The binder covered a patch of a Pseudomonas HNH endonuclease where exposed nonpolar side chains from short helices and loops lie beside stretches of strand, with charged residues around the rim.

Target sequence: MTDCSVPELLRASHIKPWRAASPTERLDPFNGLLLTPNLDLAFDQGLISFDDQGQILIGEDLDPDSARALNITPHLRLRQIEPRHRAYLAWHREHLFRK

Starting binder, a 91-residue minibinder: QSIFERIKEMKEKLLDFLAEEFERSSRRVEVLRFTKQLVEFFERIEREIKEKIKGAKNREEALAEAEKMLDREEEEFFTILVRAFFGESQV

Structure prediction before any mutation:
Amino acid sequence: MTDCSVPELLRASHIKPWRAASPTERLDPFNGLLLTPNLDLAFDQGLISFDDQGQILIGEDLDPDSARALNITPHLRLRQIEPRHRAYLAWHREHLFRK
Amino acid sequence: QSIFERIKEMKEKLLDFLAEEFERSSRRVEVLRFTKQLVEFFERIEREIKEKIKGAKNREEALAEAEKMLDREEEEFFTILVRAFFGESQV
Repeated sequence: MTDCSVPELLRASHIKPWRAASPTERLDPFNGLLLTPNLDLAFDQGLISFDDQGQILIGEDLDPDSARALNITPHLRLRQIEPRHRAYLAWHREHLFRK
Repeated sequence: QSIFERIKEMKEKLLDFLAEEFERSSRRVEVLRFTKQLVEFFERIEREIKEKIKGAKNREEALAEAEKMLDREEEEFFTILVRAFFGESQV
């Protein structure tokens, strides 16, 4: 994803947020992504999402200059996506992502 | 749904997940460690919630506080699980 390898700087972010998730979904590690703080906030705000292959999707509300300043680039990809992530990512694209 | 039914569903789903991971993965030692931690987590949470409700002056207020406590414990455990499953693979 990024070159950051300092684990303390990565945040565990719910894909389907706590308020929308069932009790079991809240503890499902496949409902989680480890993201740098800037990506975590952008993802939580729906400014970015990811497709079924883990490719970043950048929404129209995140202009190219702001994306560049935050080191959010179109080639970013989640390192590993397993089948169980995909339902959660589809939910995020449908309900939170600002296309 | 009662708080104890919520805890039961959480435990059952997570134990089923860990059993599947144990059978398929080179992470067997890690899975056993998390299974132990998971059992201890739920035993502690159930005990604390039962004690809080039993000693409470206002049962409804104690249940509301127990729900908030469970929410916080879930978030902390979620962070541990995500880091264990995916943290090292990203480094």

Binder helix 1 lay along target P23, T24, L27, P29 and F30, while helix 3 ran from target W18 across L27 and A12 to H85. All structures and outcomes here are model predictions, and experiments might show something different. Each design was compared with the parent sequence, meaning the best one up to that point.

## Design 1: E75D + F85Q

In binder helix 3, E75 grazed target H14 and W18, and F85 rested on target P29. Think of this pair as a predicted downgrade to binding. The model could not place the variant reliably. Putting a polar amide against the proline ring may have cost nonpolar contact, though the shorter acid at 75 could also have contributed.

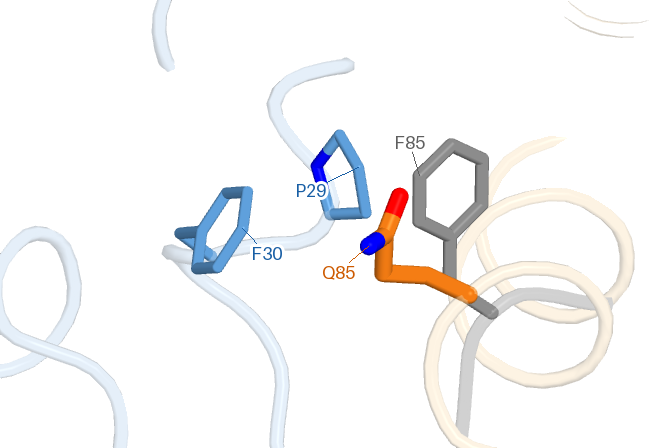
F85Q beside target P29 and F30, with the old side chain in gray, the new one in orange and target residues in blue. Here and below, any dashes link polar atoms that lie close in one sampled model; the discussion ignores those that don't recur across predictions.

## Design 2: E74Y + F85N

Binder E74 leaned on target L27, and F85 again started from its contact with target P29. With these replacements, the binder was predicted to bind less strongly. No dependable complex emerged. Asparagine is a poor cover for proline, and tyrosine may have been too bulky at 74, but the two effects could not be separated.

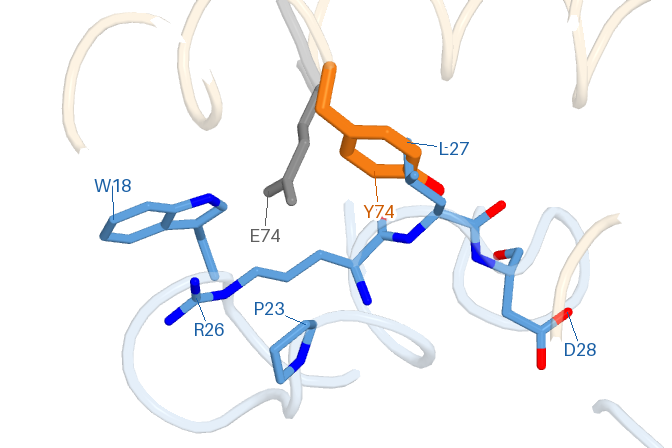
E74Y, with the variant laid onto the earlier pose, near target W18, P23, R26, L27 and D28.

## Design 3: F78Y + F86M

Both phenylalanines belonged to binder helix 3. F78 sat among target A12, S13, H14, L27, N31 and G32, while F86 covered target P29, F30 and H85. The computed effect on binding was negative, and the binder's position became uncertain. The enclosed site at 78 may have lacked room for a hydroxyl, and methionine gave up the flat ring at 86.

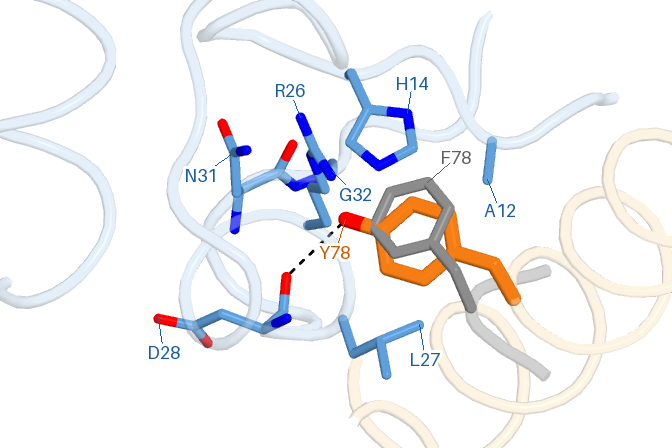
F78Y among target A12, H14, L27, N31 and G32.

## Design 4: E75L + F78H

Binder E75 had only brushed target H14 and W18, whereas F78 filled the site lined by target A12, H14, L27, N31 and G32. This pair counted as a predicted upgrade to binding and became the parent sequence.

L75 now lay against target W18. H78 kept contact with target H14 and L27 and hydrogen-bonded to the backbone of target D28 and N31. Elsewhere, binder L81 picked up target P29, and binder K13 largely slipped off target T24. Histidine probably suited a site lined with backbone polar groups, and leucine offered the tryptophan a nonpolar partner. Neither replacement was tested alone, so the credit stayed with the pair.

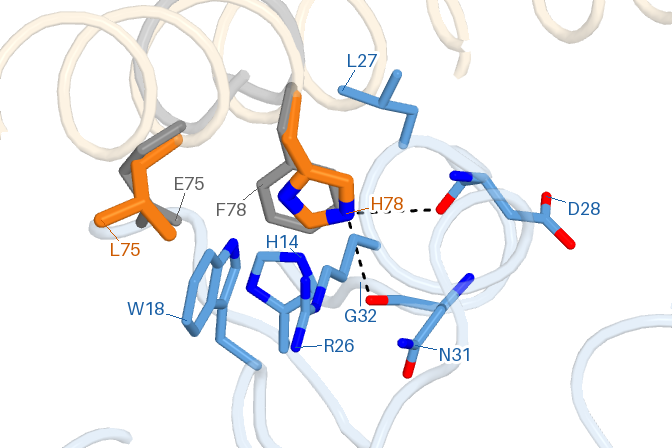
F78H and E75L near target H14, W18, L27, D28 and N31.

## Design 5: M10W + F86R

In the new parent sequence, M10 of helix 1 touched target L27, and F86 still covered target P29, F30 and H85. Edited this way, the binder was expected to bind far less strongly. Its docking could not be trusted. Tryptophan may have crowded the space beside target L27, or arginine may have been a poor match for the cluster of rings.

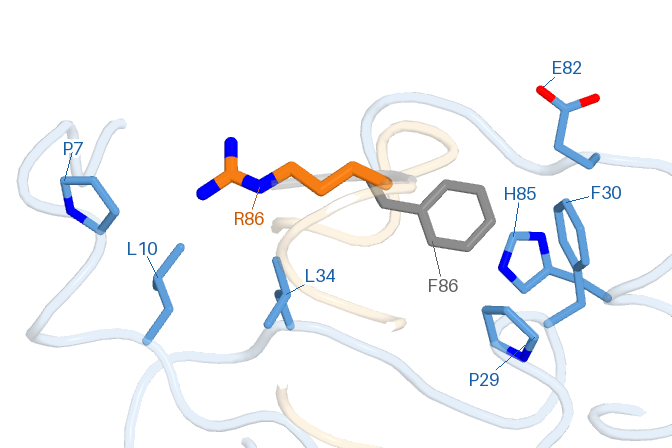
F86R near target P29, F30, L34, E82 and H85.

## Design 6: E74M + H78Y

Binder E74 by now hydrogen-bonded to target W18 and lay against target R26 and L27, while H78 bonded to the backbone of target D28 and N31. The predicted effect was strongly negative, with no credible bound arrangement. Methionine could not replace the carboxylate's hydrogen bond, and tyrosine could hardly reproduce histidine's geometry. As in design 3, tyrosine at 78 came with a loss, though again with a second replacement present.

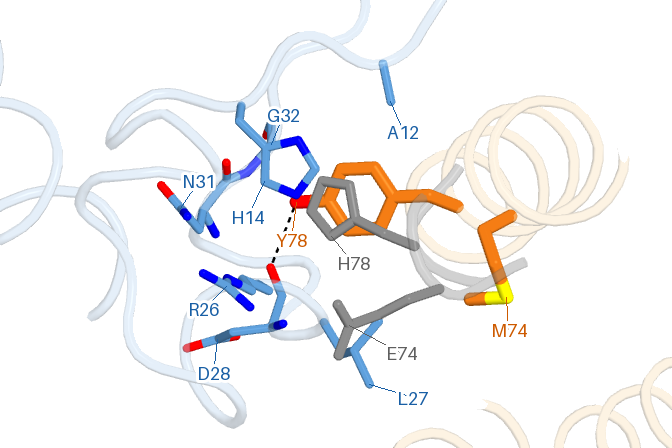
H78Y and E74M near target H14, R26, L27, D28 and N31.

## Design 7: Q1N + R28K

Neither Q1, at the binder's N-terminus, nor R28, in its helix 2, had a lasting contact with the target. Think of these as neutral for predicted binding. The new residues stayed clear of the target too, which probably explained why such conservative changes mattered little. The parent sequence was kept.

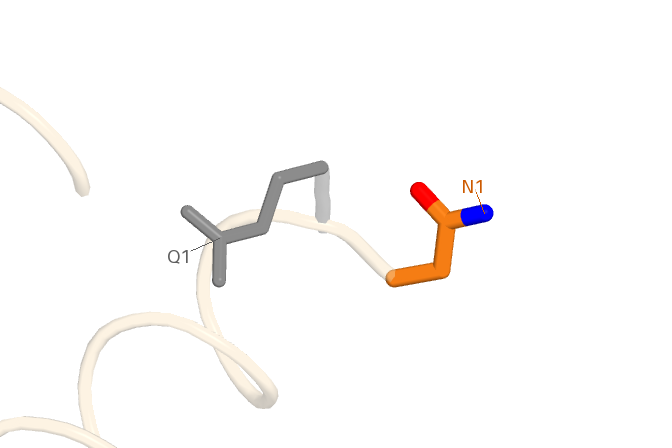
Q1N, with the old binder laid onto the new pose and no target residue near enough to draw.

## Design 8: E21Q + V82F

E21 in binder helix 1 formed a salt bridge with target R84. V82 in helix 3 nestled among target A12, P29, G32 and L34. The edited binder was predicted to bind much less strongly, and the model found no convincing placement. Glutamine removed the charge behind the salt bridge, and phenylalanine probably overfilled a shallow site that suited valine. Either could have done the damage.

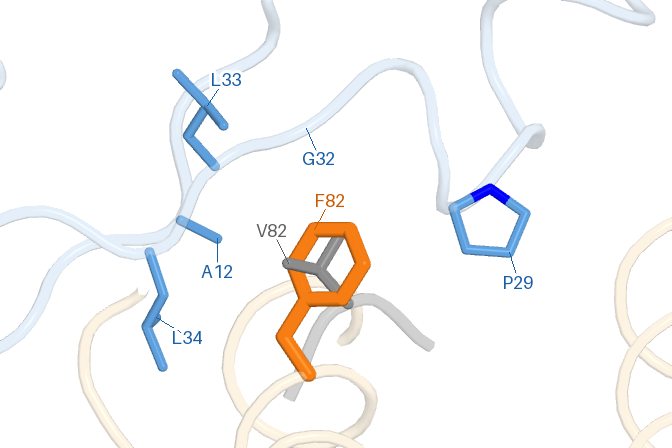
V82F among target A12, P29, G32, L33 and L34.

## Design 9: E74Y + F85M

Binder E74 held its hydrogen bond to target W18 and its contacts with target R26 and L27, while F85 lay on target P29. The effect on modelled binding was sharply negative, leaving the binding mode unresolved. Every design that replaced E74 had now fared worse, suggesting that a slim acid fitted between the tryptophan and the arginine, although each carried another change.

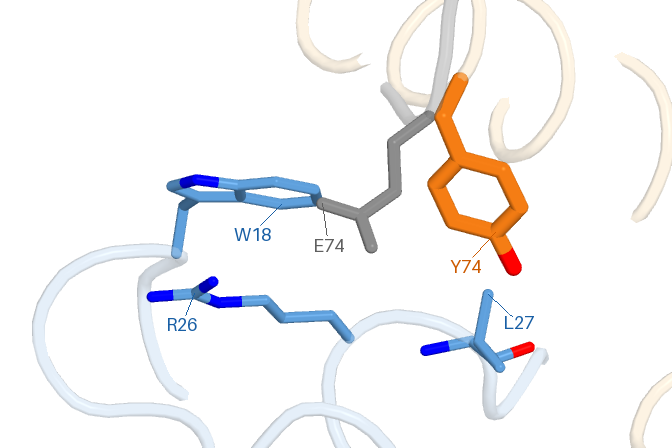
E74Y beside target W18, R26 and L27.

## Design 10: R24Y + F85M

R24 in binder helix 1 sat close to the like charge of target R84, and F85 touched target P29. This pair came out as roughly neutral for predicted binding and was not carried forward.

Y24 made no persistent target contact, while M85 reached both target P29 and F30. Removing the like charge brought no evident net gain. Methionine seemed an adequate nonpolar substitute at 85, which pointed to E74Y as the likelier problem in design 9.

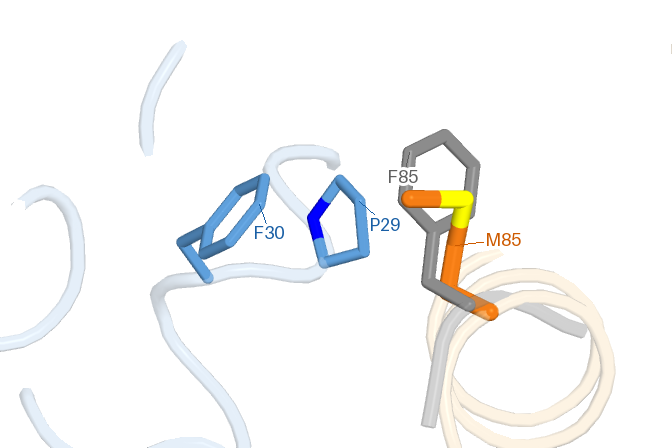
F85M against target P29 and F30.

## Design 11: F17V + F86D

Binder F17 met target P29 from helix 1, and F86 met target P29, F30 and H85 from helix 3. With both replaced, the binder was expected to bind less strongly.

V17 no longer held on to the target, and D86 touched target L34 in place of the ring cluster. The loss of nonpolar cover around target P29 was the likely cause. A pose survived without F86, however, so its removal alone probably did not explain the uncertain complexes of designs 3 and 5.

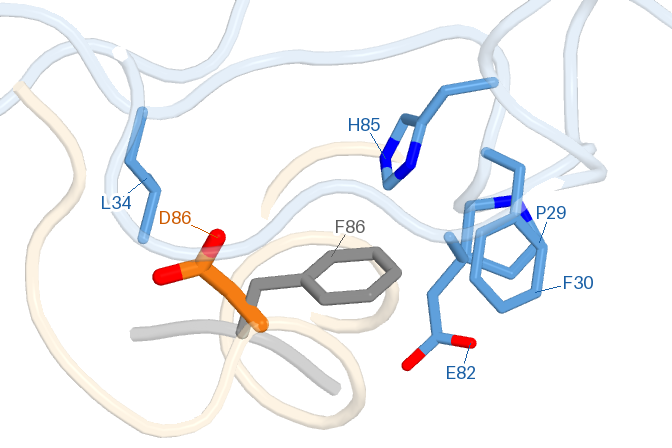
F86D near target P29, F30, L34, E82 and H85.

## Design 12: L75P + F77Y

In binder helix 3, L75 rested on target W18 and F77 only skimmed target L27. The computed effect was heavily negative, and no reliable pose was found. Proline lacks the backbone NH needed within a helix, so it may have distorted the segment carrying binder E74 and H78. A contribution from the new hydroxyl at 77 could not be excluded.

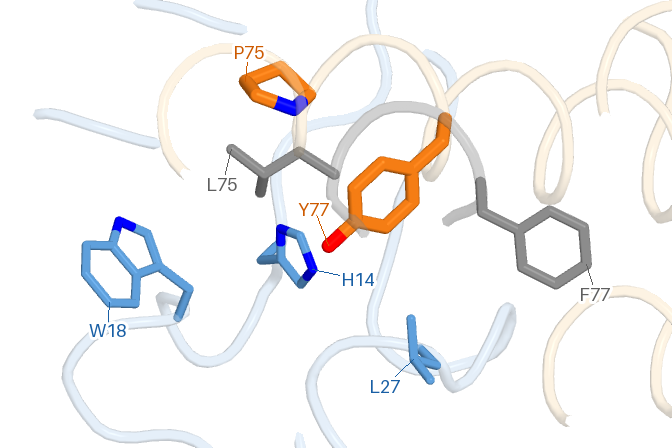
F77Y and L75P near target H14, W18 and L27.

## Design 13: L14H + F17Q

On binder helix 1, L14 contacted target L27 and F17 contacted target P29. Think of this pair as a large predicted downgrade. The model lost confidence in where the binder sat. Both replacements put polar groups against nonpolar target side chains, which probably weakened the grip of helix 1.

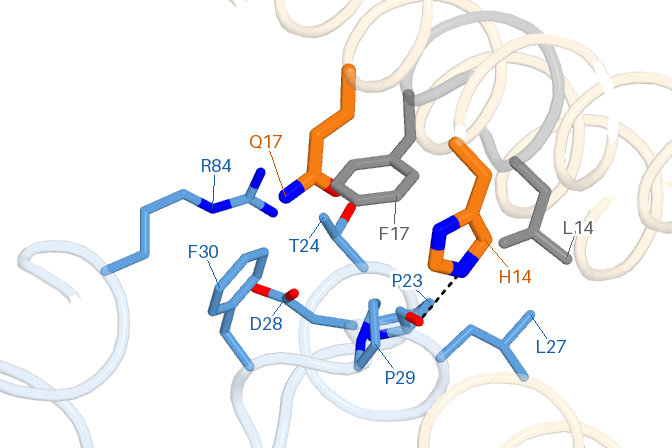
L14H and F17Q near target T24, L27, P29 and F30.

## Design 14: K13I + T79A

K13 in binder helix 1 made only glancing contact with target T24, and T79 in helix 3 sat against target A12. With these replacements, the binder was predicted to bind far more strongly, and it became the parent sequence.

I13 fitted against target P23, T24 and L27, while A79 kept just a light touch on target A12. Binder E9 also gained contact with target P23, binder R24 settled against target R84, and binder R27 formed a salt bridge with target E82. A compact, branched hydrocarbon plausibly suited the nonpolar patch better than a flexible, charged lysine. The contacts pointed toward K13I, but it was never separated from T79A.

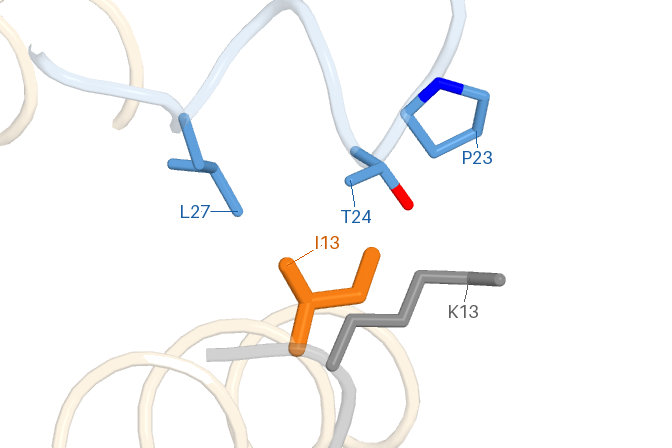
K13I against target P23, T24 and L27.

## Design 15: V82W + R83E

Binder V82 occupied the hollow formed by target A12, P29, G32 and L34. Its neighbor R83 hydrogen-bonded to the backbone of target P7 and L10 and lay along target A12 and L34. The predicted effect was severely negative, with no trustworthy complex. Like phenylalanine in design 8, tryptophan was probably too large at 82. Glutamate also could not donate hydrogen bonds to backbone carbonyls as arginine can.

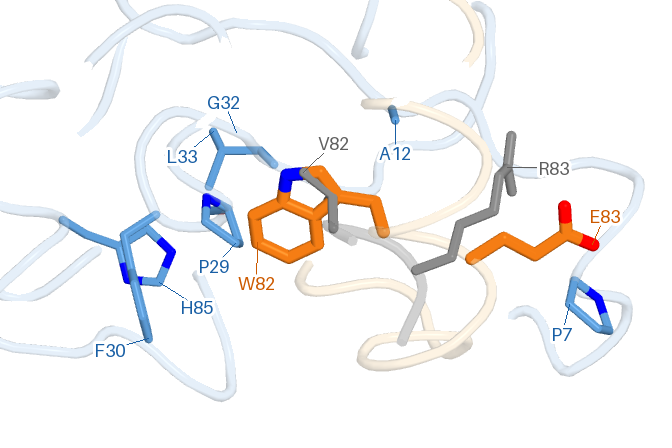
V82W and R83E near target P7, A12, P29, G32 and L33.

## Design 16: E46R + L81M

E46 in binder helix 2 had no regular contact with the target, and L81 in helix 3 touched target P29. This pair was about neutral for predicted binding, so the parent sequence stayed. R46 remained out of contact and M81 still reached target P29, although binder F85 lost touch with target F30. Methionine apparently did much the same job as leucine.

## What the predictions favored

Design 14 was the best overall. It carried E75L + F78H and K13I + T79A, was predicted to bind far better than the starting binder, and had a confidently modelled interface.

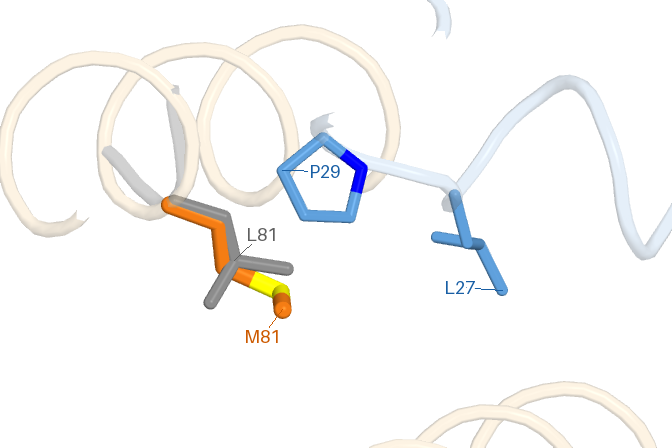
L81M beside target L27 and P29.

Final sequence: QSIFERIKEMKEILLDFLAEEFERSSRRVEVLRFTKQLVEFFERIEREIKEKIKGAKNREEALAEAEKMLDREELEFHAILVRAFFGESQV

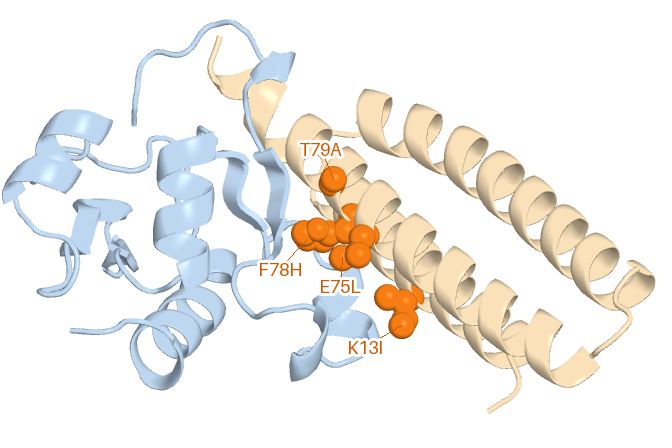
The whole final complex, with the target in pale blue, the binder in pale orange and side chains that differ from the start as orange spheres.

The predictions favored nonpolar cover over target P23, L27, P29 and F30, supplied by binder M10, I13, L14, F17, L81, F85 and F86, with methionine tolerated at 81 and 85. They also favored leucine at binder 75 against target W18 and a small valine at binder 82 beside target G32.

Polar residues were favored where they had specific partners: binder H78 and R83 with the target backbone, binder E74 with target W18, and binder E21 and R27 with target R84 and E82, respectively.

Since all replacements came in pairs, the warnings for individual positions remained inferences. The predictions argued against tyrosine at binder 74 or 78, large aromatics at 82, proline within helix 3, and polar side chains at 14, 17, 85 or 86.